The binder covered a mostly helical surface of a DUF6869 domain-containing protein from Xanthomonadaceae. This surface combined nonpolar and aromatic side chains with a few acidic ones and a tryptophan on a loop.

Target sequence: MDRWSSIGEWADAYIRVYDQDASLDETHPDYLAAYEFMVELVGPAAEECWDGILAVVERRPSEKVLGMLAAGPVEDLINHSGNEFIDRIEERSRRDPFFRQMLHGVWESGSREVWARVEAARGVNGNAA

Starting minibinder, 63 residues: GMREKYEEIKETKDLEAADELHKEILDYIDKNGPSEEIADLYGRHRMVQVPLAAEEHERQRRQ

This is the structural model for those sequences.
């Protein structure tokens, strides 16, 4: 993974590929940023996934990009590593209304117990539409 | 196989079919363990599925 010199440059590429509607164009220079994010959740890369999610969120991307992040990497993290990350999800949701809003784009996922905690953490009002 | 279904879904953009293939890939990984080949298929399929799922989620929220 030497394509990007920092997690920040990687997060910029992730945002660009979705902002440009280029995520299905495998020849796009930033395609790999999103692809590698998806592939890494199949293996033992959950901590890197979490760091990547935070890096993207801190850039305050568009609602479109947040929707992609929620439906992809966040859902996958909850499905595969929910027990390990639910405390961090709750803590970040308390501190960051933007992260809390992003959670409203996540489809029901993970264990019943984890999902109930996600729902409680994101609250009732995330209607940006 | 699964890669043929992926190629078809990439053209049709059928979310229901995409969700079914996603579950099939995860079940395969659960039973057989990951490999470089199946991880690549998973990643490429998620690249197709995620935009479809995000658009559908937004549509349901607006209802």
């Amino acid at each position: 993974m030497d394509r990007w010199s920092s997690i920040g440059e990687w997060a910029d590429a992730y945002i660009r590929v979705y902002d440009q509607d280029a995520s299905l164009d495998e020849t796009h220079p930033d395609y790999l940023a999103a692809y590698e994010f998806m592939v890494e959740l199949v293996g033992p890369a959950a901590e890197e996934c979490w760091d990547g999610i935070l890096a993207v969120v801190e850039r305050r991307p568009s609602e479109k990009v947040l929707g992609m992040l929620a439906a992809g990497p966040v859902e996958d993290l909850i499905n595969h590593s929910g027990n390990e990350f639910i405390d961090r999800i709750e803590e970040r949701s308390r501190r960051d209304p933007f992260f809390r809003q992003m959670l409203h784009g996540v489809w029901e996922s993970g264990s019943r117990e984890v999902w109930a905690r996600v729902e409680a953490a994101r609250g009732v009002n995330g209607n940006a539409a | 196989g699964m890669r043929e279904k992926y190629e078809e879904i990439k053209e049709t953009k059928d979310l229901e079919a995409a969700d079914e293939l996603h579950k099939e890939i995860l079940d395969y990984i659960d039973k057989n363990g990951p490999s470089e080949e199946i991880a690549d298929l998973y990643g490429r399929h998620r690249m197709v599925q995620v935009p479809l799922a995000a658009e559908e989620h937004e549509r349901q929220r607006r209802q």

The binder's third helix made most of the contacts, reaching from target Y35 and V42, past M38, M68 and D76, to W107. All structures and binding effects here, however plausible, were computed and not measured. Each variant was made from the template, meaning the best design so far, and compared with it.

## Variant 1: V50A

Binder V50 sat against target M68, A71 and G72. With V50A, predicted binding was weaker. Alanine only grazed target M38, A71 and G72, and binder H57 lost its hydrogen bond to the target H104 backbone. The smaller side chain probably left this nonpolar patch underfilled.

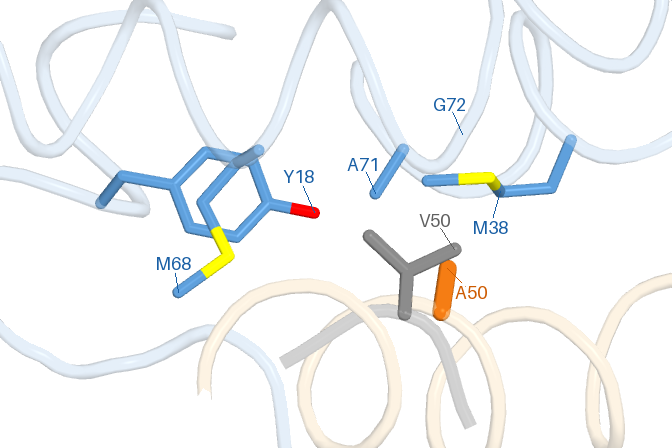
V50A near target M68, A71 and G72, with the old side chain gray, the new one orange and target residues blue. Only one of the repeated predictions is pictured each time, with dashes for its possible hydrogen bonds; only those that persist from model to model count as bonds in the text.

## Variant 2: V50K

V50K put lysine in place of the same valine, beside target M68, A71 and G72. Predicted binding became far weaker, and the complex could not be modelled reliably. A long, charged side chain would probably be costly to bury on this nonpolar patch.

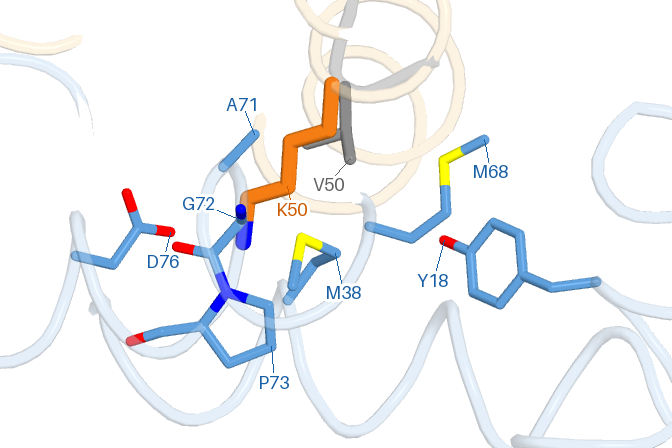
V50K laid onto the template's pose, near target M68, A71, G72 and D76.

## Variant 3: K13R/V50I

K13R changed a binder loop residue that skimmed target L24, while V50I enlarged the valine over target M68, A71 and G72. The variant was level with the template by the score and was not kept. R13 remained peripheral, and I50 retained valine's partners while adding target M38. Isoleucine shares valine's branching near the backbone, which may explain the tolerance.

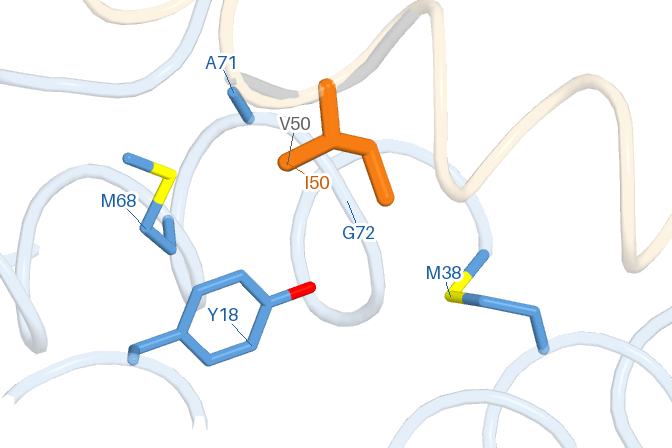
V50I with target M38, M68, A71 and G72.

## Variant 4: R46Y/E58Q

Binder R46 lay along target M38, hydrogen-bonded to the A71 and G72 backbone and formed a salt bridge with D76. Binder E58 had no consistent partner. R46Y/E58Q was far inferior by the score. Y46 touched target M38 and G72 and hydrogen-bonded to D76, while Q58 brushed target E63. Losing arginine's charge and backbone bonds was the likely cost, although the replacements were not separated.

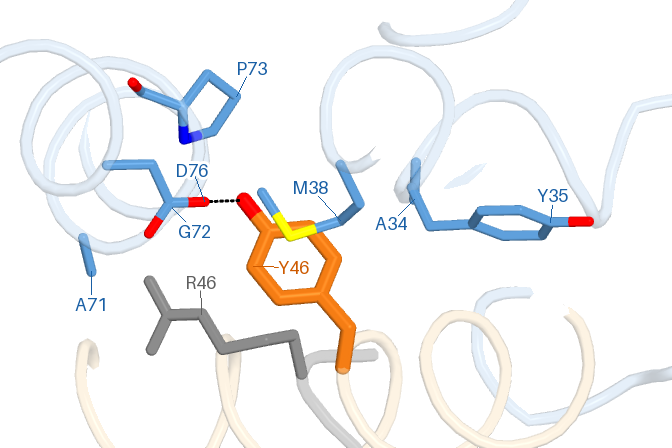
R46Y with target M38, A71, G72 and D76.

## Variant 5: V48A/V50L

V48A shortened a valine resting on target L24, and V50L changed the one on target M68, A71 and G72. Together they gave much weaker predicted binding. A48 still met L24, but L50 traded M68 for target Y18 and M38. Binder R46, A53 and H57 lost hydrogen bonds involving the backbone, despite some gains elsewhere. Leucine's shape may have unseated the helix, though V48A could have contributed.

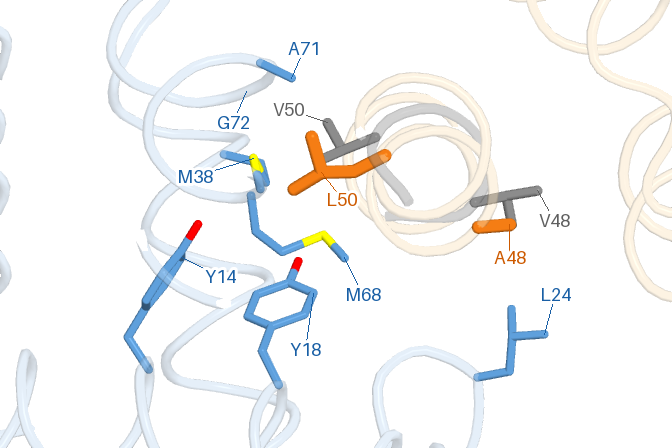
V48A/V50L with target Y18, L24, M38 and M68.

## Variant 6: L26V/R61M

Binder L26 lightly touched target H80, and binder R61 hydrogen-bonded to the target G126 backbone. L26V/R61M left predicted binding essentially unchanged, and the template stayed. Neither new residue held a lasting contact, suggesting that the original contacts contributed little.

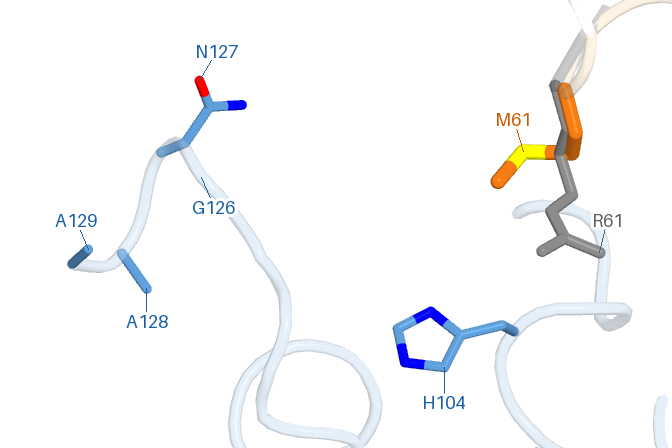
R61M near target H104 and G126.

## Variant 7: D40Q

Binder D40 hydrogen-bonded to target Y35. After D40Q, predicted binding was far weaker, and no trustworthy arrangement of the complex emerged. The short, charged aspartate may have suited the tyrosine better than a longer amide, but that one bond did not explain so large an effect.

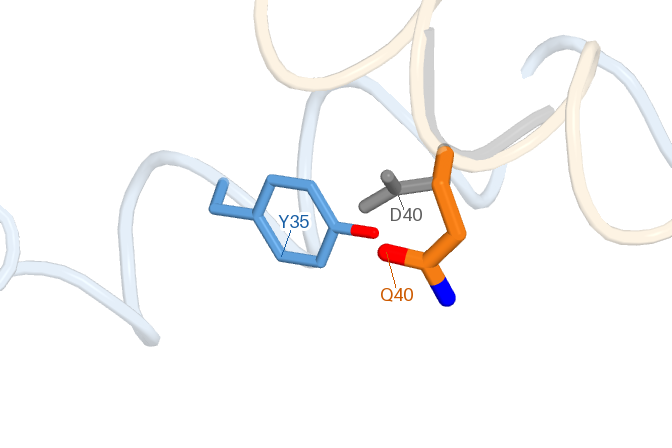
D40Q laid onto the template's pose, beside target Y35.

## Variant 8: L26D/A39L

Binder L26 and A39 made only glancing contact with target H80 and V39, respectively. L26D/A39L gave stronger predicted binding and became the template. D26 still just reached H80, whereas L39 settled against target V42. Added nonpolar contact was a plausible cause, but neither replacement was tested alone.

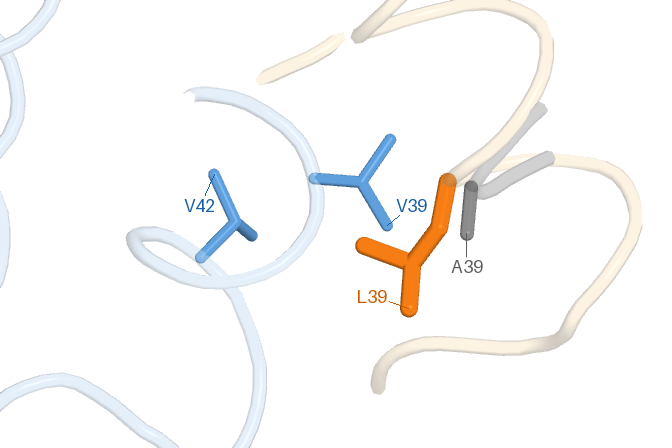
A39L with target V39 and V42.

## Variant 9: R46T

In this template, binder R46 paired with target E75 as well as D76, while keeping its contacts with M38 and the A71 and G72 backbone. R46T alone was far inferior by the score. Threonine retained only the M38 contact. It was evidently too short to reach the backbone sites and had no charge to offer the acids.

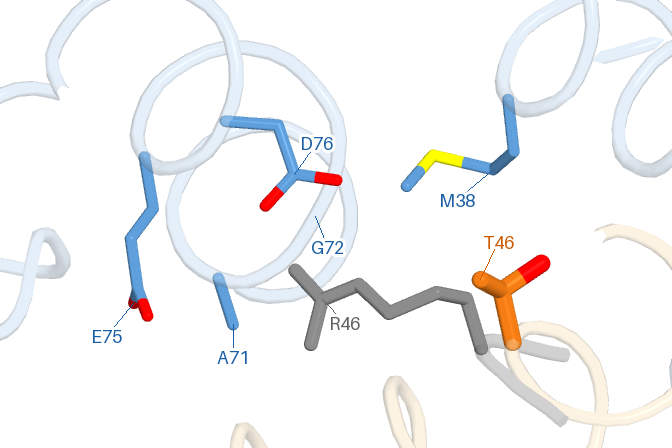
R46T with target M38, A71, G72, E75 and D76.

## Variant 10: Y42N/M47F

Binder Y42 leaned on target V42 and D76 and hydrogen-bonded to D76 and H80. Binder M47 nestled among target S23, Y31, A34 and Y35. Predicted binding was much weaker for Y42N/M47F. N42 only skimmed target M38 and V42, and F47 reached toward target V17, Y18, L24 and D25, leaving S23 and Y35. Either the lost tyrosine contacts or the rigid ring at 47 could have been responsible.

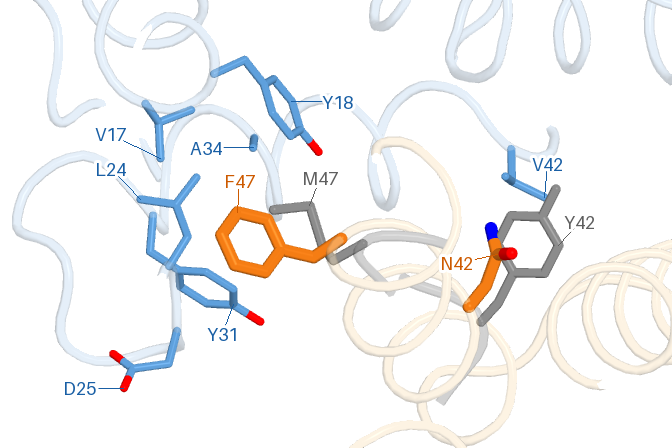
Y42N/M47F with target Y18, L24, Y31, A34 and V42.

## Variant 11: R46D/H57L

R46D reversed the charge facing target E75 and D76. H57L replaced a histidine that hydrogen-bonded to the target H104 backbone and touched G105 and W107. The pair proved far inferior by the score, with no dependable placement on the target. Repulsion between D46 and the target's acids was a likely factor, leaving the share of H57L unknown.

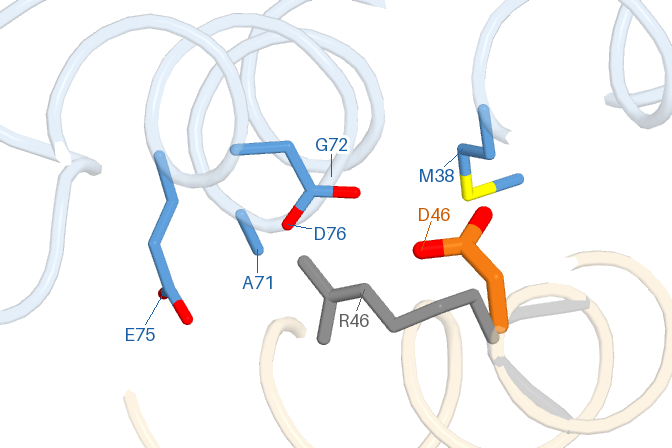
R46D laid onto the template's pose, near target E75 and D76.

## Variant 12: D19Q

Binder D19, on the second helix, had no persistent contact with the target. D19Q strengthened predicted binding and was carried forward. Q19 brushed target W107, against which binder A53 now rested while binder Q60 drew away. A neutral side chain may have been a better neighbour for the tryptophan, although these small shifts did not clearly explain the gain.

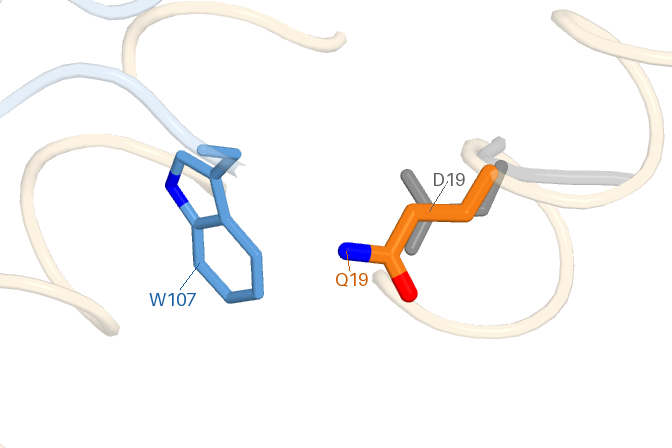
D19Q beside target W107.

## Variant 13: I29P/V48R

Binder I29 rested on target V42, and binder V48 by now only grazed target L24. With I29P/V48R, predicted binding was far weaker and the binder shifted position. P29 lost its contact, while R48 reached target M38, the A71 backbone and D76, the usual partners of binder R46. R46 lost target E75, and binder Y42 lost its bond to target H80. Proline may have distorted the second helix, or the new arginine may have competed for the acidic site.

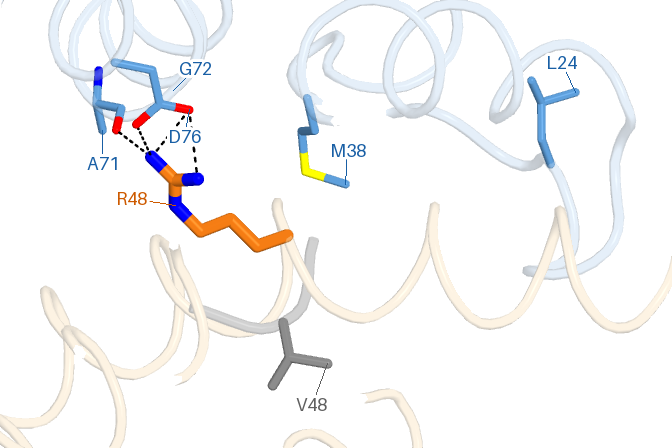
V48R with target L24, M38, A71 and D76.

## Variant 14: I29M/Q60R

I29M changed the isoleucine on target V42, and Q60R changed a glutamine at the fringe of target W107. This variant was superior by the score and became the template. M29 kept the V42 contact, and R60 lay against W107. Arginine can interact favorably with an aromatic ring, which may have helped, though methionine's contribution was not isolated.

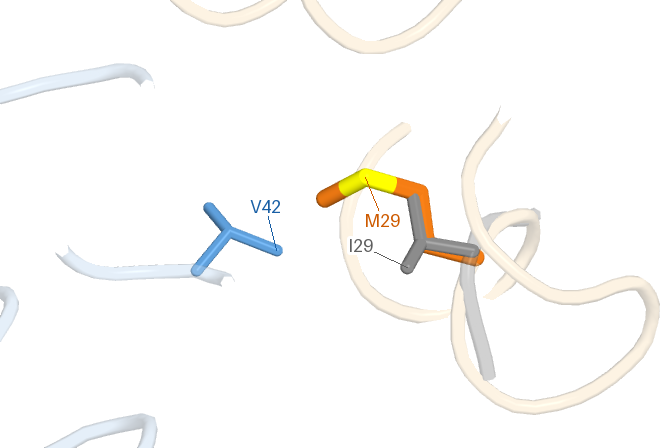
I29M beside target V42.

## Variant 15: D40I

D40I placed a nonpolar side chain where binder D40 hydrogen-bonded to target Y35. Predicted binding was weaker. Isoleucine made only faint contact with the tyrosine, apparently too little to make up for the lost bond.

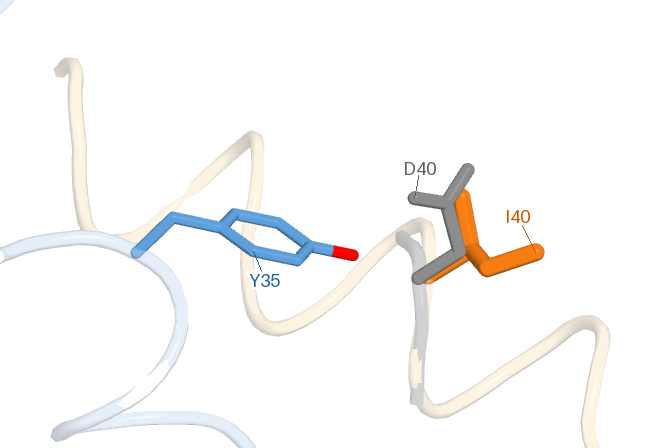
D40I beside target Y35.

## Variant 16: M47K/R60W

Binder M47 occupied the site formed by target S23, Y31, A34 and Y35, and binder R60 lay on target W107. M47K/R60W was far inferior by the score. K47 kept only Y35, and W60 found no stable partner. Binder M29 and L39 also left target V42, and binder D40 lost its bond to Y35. A charge in the largely nonpolar methionine site may have loosened the interface, alongside the loss of R60.

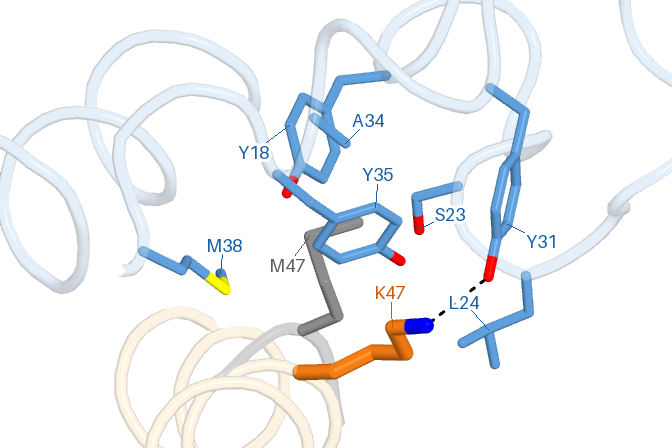
M47K with target S23, Y31, A34 and Y35.

## Variant 17: R44Q/R46K

Binder R44 formed a salt bridge with target E26, while binder R46 engaged target M38, A71, G72, E75 and D76. R44Q/R46K made predicted binding much weaker. Q44 merely skimmed E26 and target Y35. K46 kept M38 and D76 but lost E75 and the backbone bonds. Lysine probably could not reproduce arginine's broad hydrogen-bonding group, although the missing E26 bridge may also have mattered.

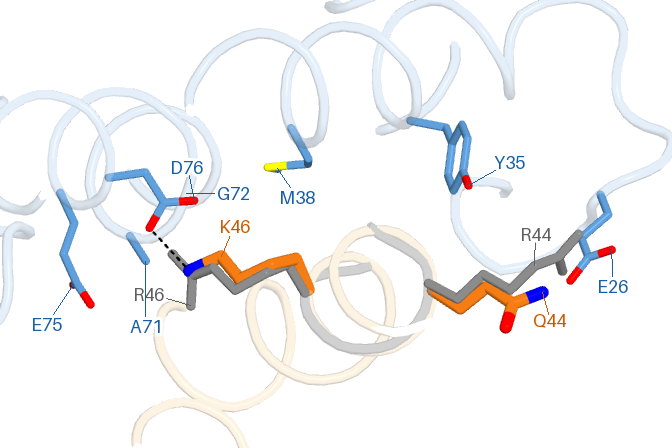
R44Q/R46K with target E26, M38, A71, G72, E75 and D76.

## Variant 18: L15K/L39R

Binder L15 touched target W107, and binder L39 touched target V42. Predicted binding for L15K/L39R was far weaker. K15 had no regular contact, R39 just reached target V39, V42 and G43, and binder A53 no longer rested on W107. Both replacements exchanged a nonpolar contact for a charge, and either could have accounted for the loss.

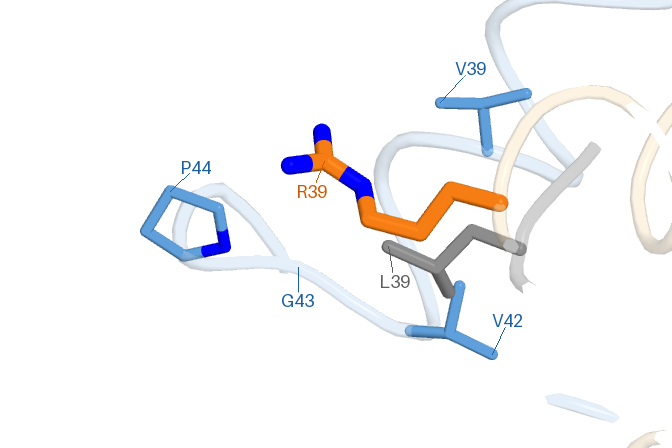
L39R with target V39, V42 and G43.

## Variant 19: D40L/A54F

D40L removed the aspartate bonded to target Y35, and A54F enlarged an alanine on target G67 and M68. The variant roughly tied with the template by the score and was not adopted. L40 made little contact with Y35, while F54 kept alanine's partners and added target K64. The ring may have offset the lost bond, or leucine may simply have been better tolerated than glutamine or isoleucine.

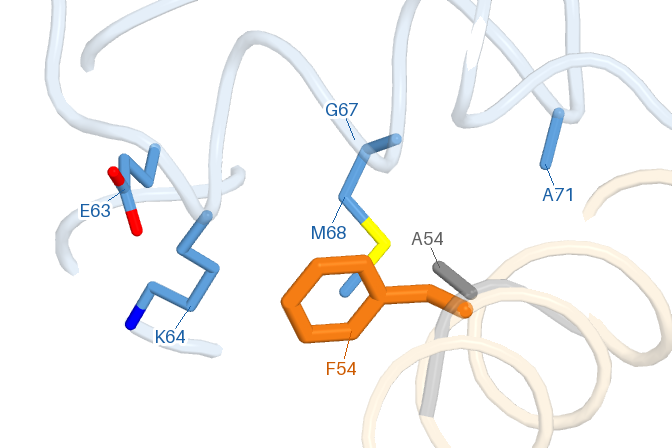
A54F with target K64, G67 and M68.

## The final design and its target

The best design was variant 14, carrying D19Q/L26D/I29M/A39L/Q60R. Its predicted binding was far stronger than that of the starting design, and its interface was modelled with confidence.

Final sequence: GMREKYEEIKETKDLEAAQELHKEIDDYMDKNGPSEEILDLYGRHRMVQVPLAAEEHERRRRQ

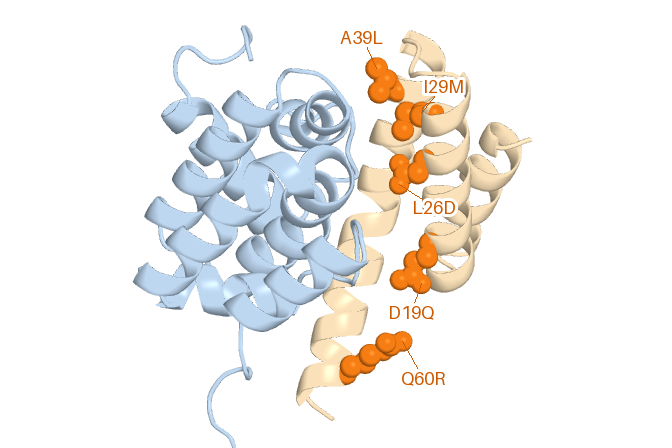
The final complex, with the target pale blue, the binder pale orange and side chains that differ from the start as orange spheres.

The predictions favored keeping the centre of the third helix intact. Binder position 46 called for arginine, which joined the target's A71 and G72 backbone to its acidic E75 and D76. Position 50 suited valine or isoleucine against target M68, A71 and G72. Aspartate at 40, bonded to target Y35, outperformed both single replacements. Methionine at 47, tyrosine at 42, arginine at 44 and histidine at 57 also appeared worth keeping, though each was changed only in a pair.

The predicted gains came around this centre. They favored nonpolar M29 and L39 against target V42, and neutral Q19 with R60 near target W107, where binder L15 also lay. Binder D26 accompanied these and hydrogen-bonded to target N79 in the final model. Of these replacements, only D19Q was shown to help on its own.

The predictions argued against shrinking position 50, substituting R46 even with lysine, and putting charges on the nonpolar contacts at 15, 39, 47 or 50. Proline in the second helix and an extra arginine at 48 were also disfavored, at least in combination.